# An antibody Fv against the helices and strands of a UPF0250 protein

The binder covers a mixed surface of UPF0250 protein E2O56_02265, from Pseudomonadota: a helical face bearing charged and aromatic side chains, largely nonpolar strands, and adjoining loops.

Target sequence: MSKQESVFEFPCEFPIKVVGKAAPSFQTTIMDIVRRHVPDLTEDSVRSTGSKKGKFVSLTITIVATGREQLDSIYRDLSSCDSVLMAL

Starting Fv: VH: EVQLVESGGGLVKPGGSLRLSCAASGFTFSEYWMSWVRQTPEKRLEWVATINNGGSKTYFPDSVQGRFTISRDNAKNSLYLQMNSLRAEDTAVYYCARLQFLVSVNGLDSWGQGTTVTVSS VL: DIVMTQTPLSLSVTPGQPASISCKSSQSSVDSEGLSSVNWYLQKPGQSPQLLIYLVSNRFSGVPDRFSGSGSGTDFTLKISRVEAEDVGVYYCLQIHVTLLTFGGGTKVEIK

Backbone model:
Amino acid sequence: MSKQESVFEFPCEFPIKVVGKAAPSFQTTIMDIVRRHVPDLTEDSVRSTGSKKGKFVSLTITIVATGREQLDSIYRDLSSCDSVLMAL
Amino acid sequence: EVQLVESGGGLVKPGGSLRLSCAASGFTFSEYWMSWVRQTPEKRLEWVATINNGGSKTYFPDSVQGRFTISRDNAKNSLYLQMNSLRAEDTAVYYCARLQFLVSVNGLDSWGQGTTVTVSS
Amino acid sequence: DIVMTQTPLSLSVTPGQPASISCKSSQSSVDSEGLSSVNWYLQKPGQSPQLLIYLVSNRFSGVPDRFSGSGSGTDFTLKISRVEAEDVGVYYCLQIHVTLLTFGGGTKVEIK
């Protein structure tokens, strides 16, 4: 009861944000990670933005999330990736 | 039950060194990022260091960059902070804290009790 | 550098009355889509800080529903709908931006 005070309504559209150093392979690496849990992920689902100083790339990957466990699995894999500086 | 227990604090002169330890239990330590956060005598909280779950990435604010080192031993469920070239402004209570990036919980979600470091002539 | 400006510095509240604490960032925590990485902490007297609210508005496990968080861009607010005696302590906001963690200066909440 008291473990979890917030409730997500699934399925829902969920924007996953991932920041890493600017590198040509970053988007492919991140998309591969997310696709493990979202097999129909396409390039249409992703937006890329460079930081103001050009050191970082931010990806926003919008999925239709099906559950909290799916999201936590994605974020756990992102957090374990050496290319990832931050995931939101 | 998540527990984090800091140790190694004490009195040290400016320019000296000190190594803090944090013993973790009640969770799979190797799956989590860890941070050190300090609380100054003025009660301000200041982030000091972060290390990822495998130990391959470390992060520091400019105020301690080059003087402090963060490390972990996942086999011993232990986190460390090596502090060199200590200054009076490093005087604080040092907390270790668990850092998560999940949708079910995000941020510094568990903190130890703290260990006091005093840098004084 | 990111600065988190927290107001007021202290707050004296009659039990059962609401309280509101503001935190303003010198740089937006939202890069484009309305998602922010801002957390709120309470440090009760003699204790370590404890997580109350994460990702702007989500209550951490065990946190009473009288606590609520809101905000976007640079402006964030913690509200306590009815302050109780166990709510005394110092409240801190935290912004996480890429690899940087920046705390607000704190707000001391007391019962009068």

Numbering runs sequentially along each chain. At the start, the heavy-chain CDR-H3 loop lies against target Asp72, Tyr75 and Arg76 and reaches Phe8 and Phe14. CDR-H1 and CDR-H2 hydrogen-bond to target Ser79, Ser80 and Asp82, while light-chain loops cover target Val19, Phe56, Leu85, Met86 and Leu88. All structures and effects here come from computation, not experiment.

## 1. Heavy-chain N53T

What heavy-chain N53T produces is tighter predicted binding. In CDR-H2, Asn53 hydrogen-bonds to target Ser80, whereas threonine only grazes Ser79 and Ser80. Elsewhere, heavy-chain Glu31 gains a salt bridge to target Arg76, and CDR-H3 gives up some contacts with target Arg68 and Asp72. The benefit may therefore come from how the surrounding loops settle. This becomes the working design.

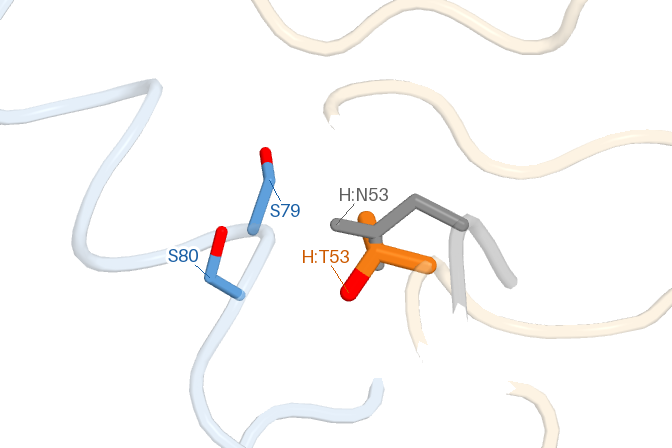
Heavy-chain N53T beside target Ser79 and Ser80, with the old side chain gray, the new one orange and target residues blue. Dashes in these pictures mark polar contacts in a single prediction; the text follows the consensus of the predictions, so the two can differ.

## 2. Heavy-chain K57E + V103P

Think of heavy-chain K57E + V103P as an upgrade to modelled binding. Lys57 merely brushes target Asp82, while glutamate forms a salt bridge with target Lys21. In CDR-H3, Val103 rests against target Phe8, Phe14, Leu71 and Tyr75; proline retains Phe14 and Tyr75. Charge pairing or a stiffer loop could help, but their effects cannot be separated. Both replacements are kept.

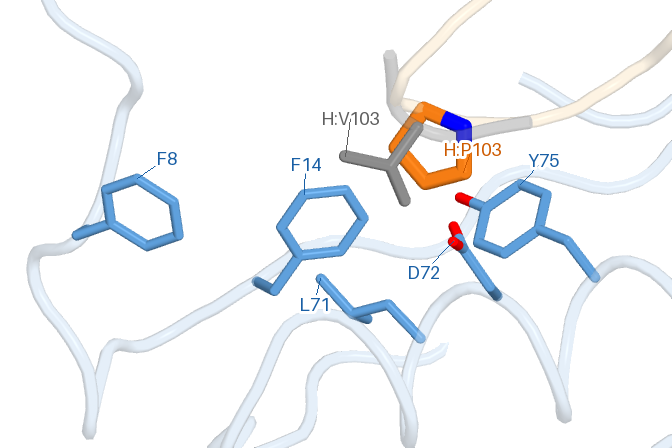
Heavy-chain V103P with target Phe8, Phe14, Leu71, Asp72 and Tyr75.

## 3. Heavy-chain L102D + light-chain G34P + R59G

With heavy-chain L102D and light-chain G34P + R59G, the binder is expected to bind far worse. Beforehand, heavy-chain Leu102 leans on target Arg76, light-chain Gly34 has no stable contact, and light-chain Arg59 skims target Gln4. The new complex cannot be modelled reliably, so contacts offer no explanation. The working design stands.

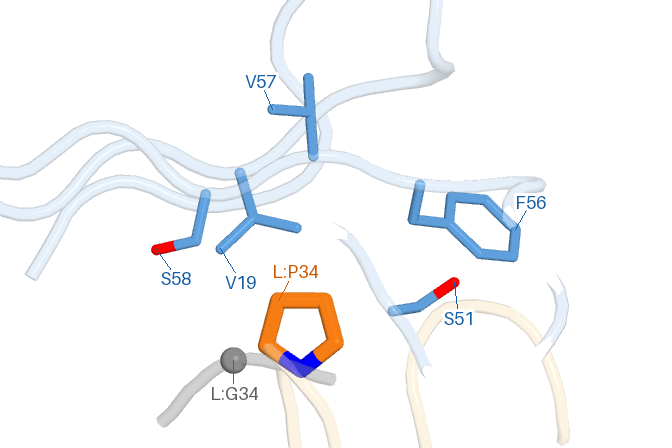
Light-chain G34P near target Val19, Ser51, Phe56 and Ser58.

## 4. Light-chain T99K

Here light-chain T99K sharply lowers predicted binding. Thr99 in CDR-L3 sits against target Leu85; lysine loses that contact and scarcely reaches Met86. Heavy-chain Asn106 also loses its hydrogen bond to the backbone of target Ala87, although heavy-chain Trp33 gains packing against target Ser79. A long, charged side chain seems ill suited to this nonpolar strand, and threonine stays.

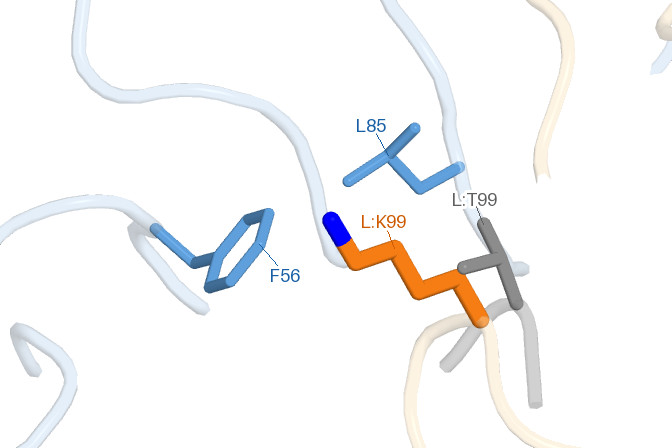
Light-chain T99K beside target Phe56 and Leu85.

## 5. Heavy-chain N52R + P103A + light-chain V98G

It would seem that heavy-chain N52R + P103A with light-chain V98G leaves computed affinity much lower. Heavy-chain Asn52 only brushes target Asp82, whereas arginine lies against it and hydrogen-bonds to the target backbone at Ser79, Cys81 and Val84. Heavy-chain Ala103 keeps target Tyr75 but trades Phe14 for Leu71. Light-chain Gly98 surrenders valine's hold on target Val19, Phe56 and Leu85.

The binder shifts, losing the salt bridge to target Lys21 and heavy-chain packing against target Leu85 and Met86. Lost nonpolar contact plausibly outweighs the new hydrogen bonds, though no single replacement can be blamed. None is kept.

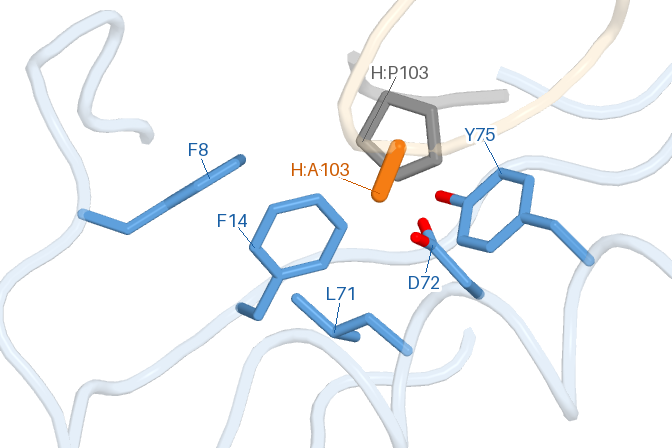
Heavy-chain P103A with target Phe8, Phe14, Leu71 and Tyr75.

## 6. Heavy-chain Y59D + S104L

Heavy-chain Y59D + S104L produces far weaker predicted binding. In the working design, Tyr59 covers target Leu85, and Ser104 lightly touches target Arg68 and Asp72. No dependable arrangement emerges for the new complex. Placing a carboxylate beside leucine, or extra bulk beside the charged helix, could be costly, but this is conjecture. Both replacements are dropped.

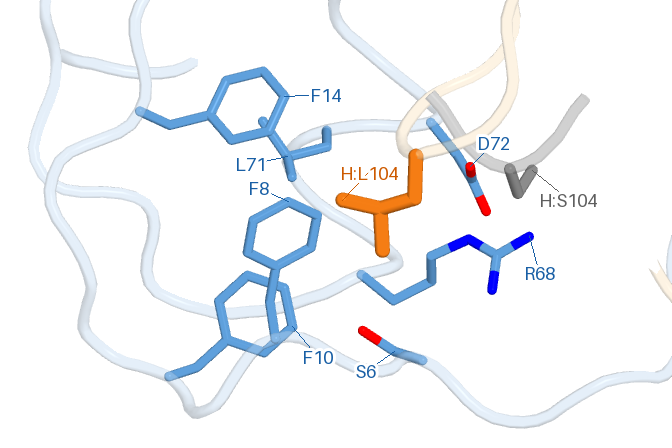
Heavy-chain S104L near target Phe8, Phe14, Arg68 and Asp72.

## 7. Heavy-chain L99Y

Think of heavy-chain L99Y as a predicted upgrade to binding. Neither leucine nor tyrosine at this CDR-H3 position makes lasting contact with the target. However, heavy-chain Phe101 now meets target Ser79, and light-chain Leu35 regains contact with target Val19. The larger ring may act indirectly, supporting the loops that do touch. Tyrosine joins the working design.

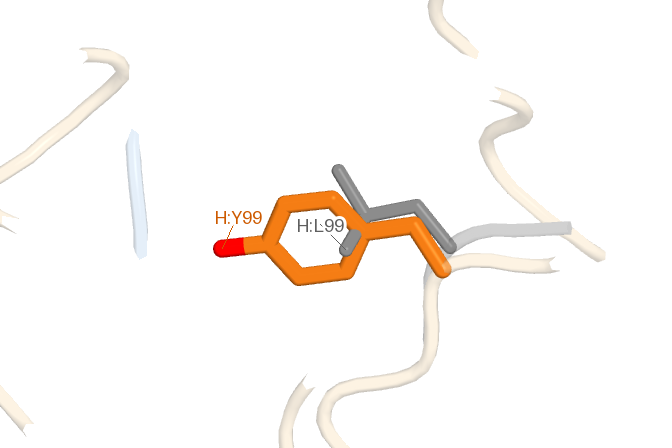
Heavy-chain L99Y, with no target residue near enough to be drawn.

## 8. Light-chain V98Q

If light-chain V98Q is made, the binder is predicted to bind about equally well. Glutamine retains target Val19 but gives up valine's packing against Phe56 and Leu85. New contacts may compensate: heavy-chain Phe101 meets target Val84, heavy-chain Leu102 meets target Tyr75, and light-chain Glu33 hydrogen-bonds to the backbone of target Lys52. Valine stays.

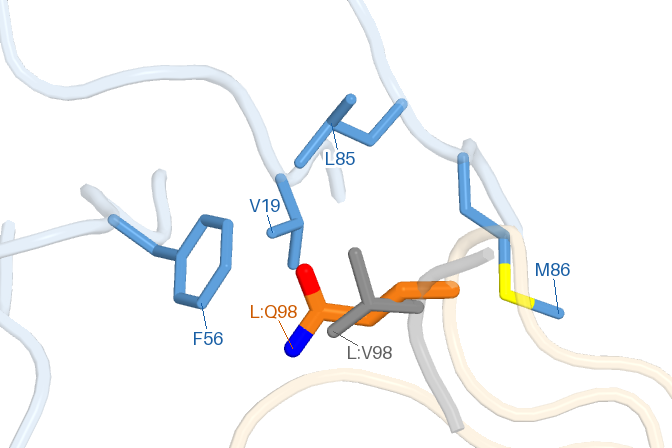
Light-chain V98Q among target Val19, Phe56, Leu85 and Met86.

## 9. Light-chain S32L

Here light-chain S32L keeps modelled binding roughly steady. Ser32 in CDR-L1 has no consistent partner, while leucine reaches target Ser51. The binder moves, bringing heavy-chain Leu102 onto target Tyr75 but parting heavy-chain Pro103 from target Phe14 and light-chain Ile96 from target Met86. Gains and losses appear to cancel, and the replacement is not adopted.

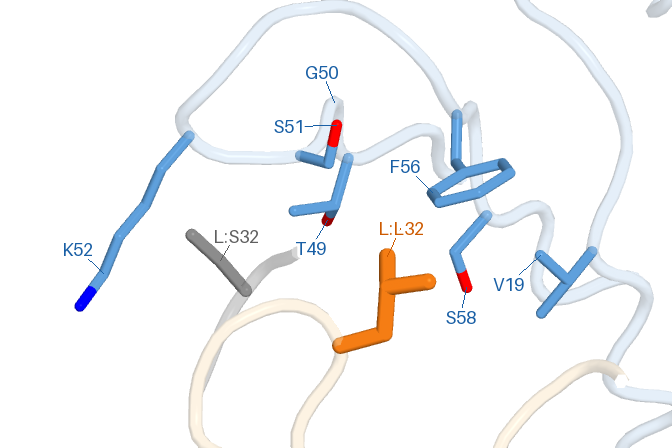
Light-chain S32L near target Ser51, Lys52 and Phe56.

## 10. Heavy-chain S56N + F101H

It would seem that heavy-chain S56N + F101H leaves predicted affinity far lower. Asparagine loses the hydrogen bond that Ser56 makes to target Asp82. Phe101 lies against target Ser79 and Ala87, which the more polar histidine only skims. The binder shifts, and although heavy-chain Leu102 reaches target Ser79, heavy-chain Glu31, Trp33 and Asn52 lose their polar links to target Arg76, Ser79 and Asp82, respectively. Either replacement could be unsettling this network, and neither is kept.

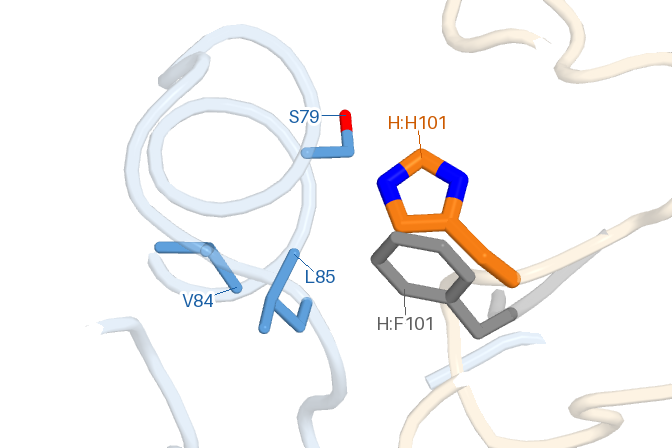
Heavy-chain F101H with target Ser79, Val84 and Leu85, the old binder superimposed on the new pose.

## 11. Heavy-chain T53V + light-chain S32G + L35F

What heavy-chain T53V with light-chain S32G + L35F produces is essentially unaltered predicted binding. Heavy-chain Val53 rests on target Ser80, which threonine only grazes, and light-chain position 32 still lacks a steady partner. Light-chain Phe35 keeps leucine's contacts with target Lys17, Val19 and Leu88, exchanging Met86 for Val18 and Ser58. The strands apparently accommodate the ring, but the working design is unchanged.

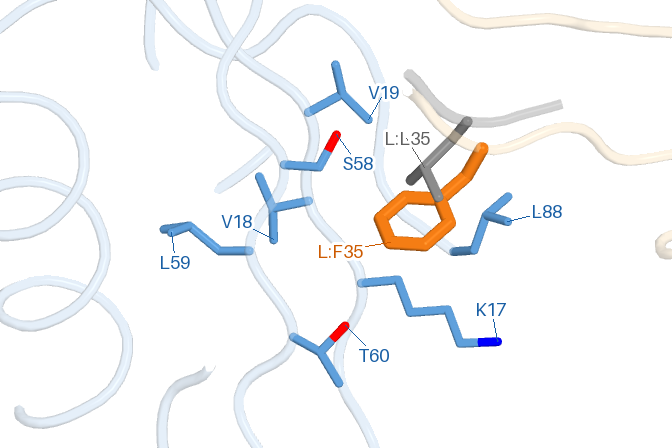
Light-chain L35F with target Lys17, Val18, Val19, Ser58 and Leu88.

## 12. Light-chain L35V

Think of light-chain L35V as about neutral for computed binding. Leucine spans target Lys17, Val19, Met86 and Leu88; the shorter valine makes only glancing contact with Lys17, Met86 and Leu88. Together with the phenylalanine design, this suggests that nonpolar side chains of several sizes serve here. Leucine remains.

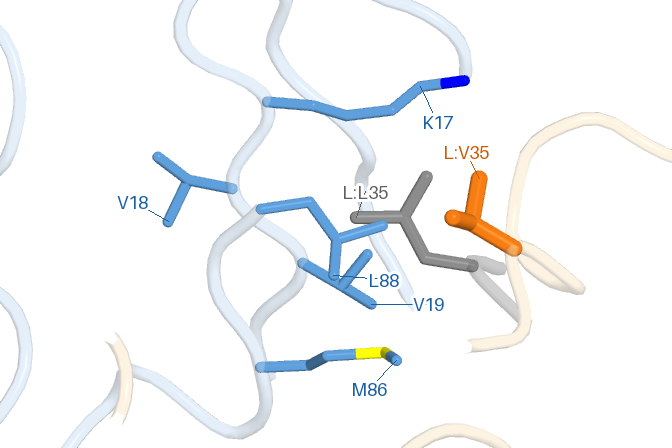
Light-chain L35V with target Lys17, Val19, Met86 and Leu88.

## 13. Heavy-chain E57N + F101M + light-chain F60L

If heavy-chain E57N + F101M and light-chain F60L are made, the binder is expected to bind better. Heavy-chain position 57 exchanges its salt bridge to target Lys21 for a hydrogen bond to the backbone of target Asp82. Heavy-chain Met101 keeps phenylalanine's contact with target Ser79 but not Ala87. Light-chain position 60 has no steady target contact in either form. A backbone hydrogen bond and a flexible nonpolar side chain may improve the fit, but credit belongs to the set, and all three are carried forward.

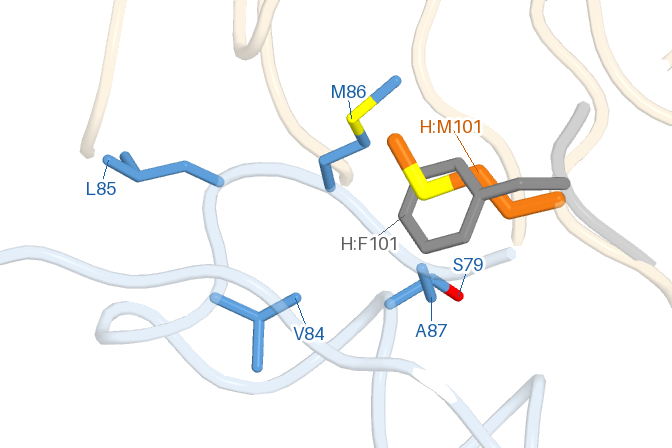
Heavy-chain F101M near target Ser79, Val84, Met86 and Ala87.

## 14. Heavy-chain E31W

Here heavy-chain E31W keeps predicted binding about level. Glu31 in CDR-H1 forms a salt bridge with target Arg76, while tryptophan lies against the same residue. Aromatic rings often associate with arginine, so one interaction may substitute for the other. Glutamate is retained.

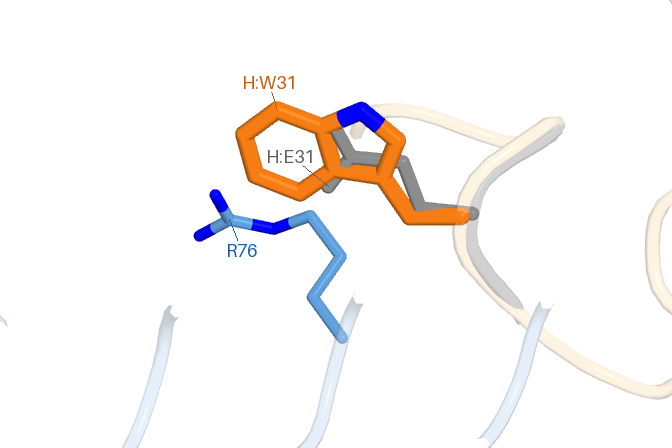
Heavy-chain E31W beside target Arg76.

## 15. Heavy-chain N57Y + P103D

It would seem that heavy-chain N57Y + P103D leaves modelled affinity much lower. Tyr57 leans on target Asp82 without asparagine's hydrogen bond. Asp103 abandons proline's contacts with target Phe8, Phe14, Leu71 and Tyr75, pairing with target Arg68 but approaching the like charge of Asp72. Heavy-chain Asn106 trades its hydrogen bond to target Ala87 for packing against Leu88. Repulsion and lost nonpolar contact are plausible causes, although the tyrosine may contribute. Neither replacement is kept.

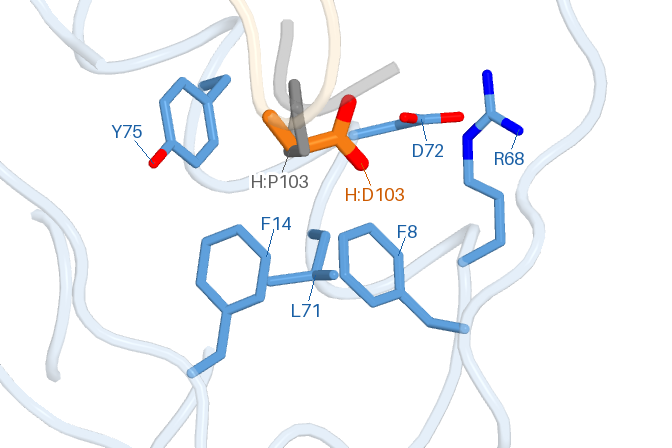
Heavy-chain P103D with target Phe14, Arg68, Asp72 and Tyr75.

## What this target wants

Design 13 is the best overall, with a confidently modelled interface and far better predicted binding than the start. It carries heavy-chain N53T + K57N + L99Y + F101M + V103P and light-chain F60L.

Final Fv: VH: EVQLVESGGGLVKPGGSLRLSCAASGFTFSEYWMSWVRQTPEKRLEWVATINTGGSNTYFPDSVQGRFTISRDNAKNSLYLQMNSLRAEDTAVYYCARYQMLPSVNGLDSWGQGTTVTVSS VL: DIVMTQTPLSLSVTPGQPASISCKSSQSSVDSEGLSSVNWYLQKPGQSPQLLIYLVSNRLSGVPDRFSGSGSGTDFTLKISRVEAEDVGVYYCLQIHVTLLTFGGGTKVEIK

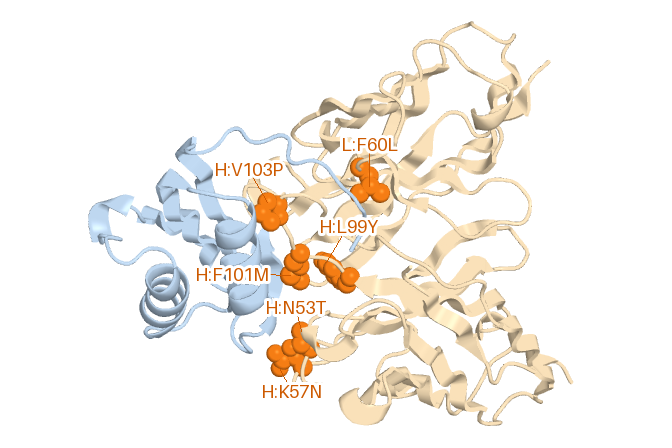
The whole final complex, with the target pale blue, the binder pale orange and side chains that differ from the start as orange spheres.

The predictions favor covering two nonpolar patches. Target Phe8, Phe14, Leu71 and Tyr75 take a compact, uncharged residue, heavy-chain Pro103. The strands around target Leu85 take aromatic heavy-chain Trp33 and Tyr59 and small, branched light-chain Val98 and Thr99.

They also favor polar partners nearby: heavy-chain Asn52, Ser56 and Asn57 for target Asp82, and heavy-chain Trp33 and Asn106 for the target backbone at Ser79 and Ala87. In heavy-chain CDR-H3, the preferred designs have nonpolar residues at 101 and 102 and tyrosine at 99, away from the target. Heavy-chain position 31 accepts glutamate or tryptophan, light-chain 35 varied nonpolar sizes, and light-chain 98 glutamine.

The clearest thing to avoid is lysine at light-chain 99. Aspartate at heavy-chain 59, 102 or 103, histidine at heavy-chain 101 and glycine at light-chain 98 are also suspect, though each appears only alongside other replacements. Throughout, a new contact is best judged together with those it displaces.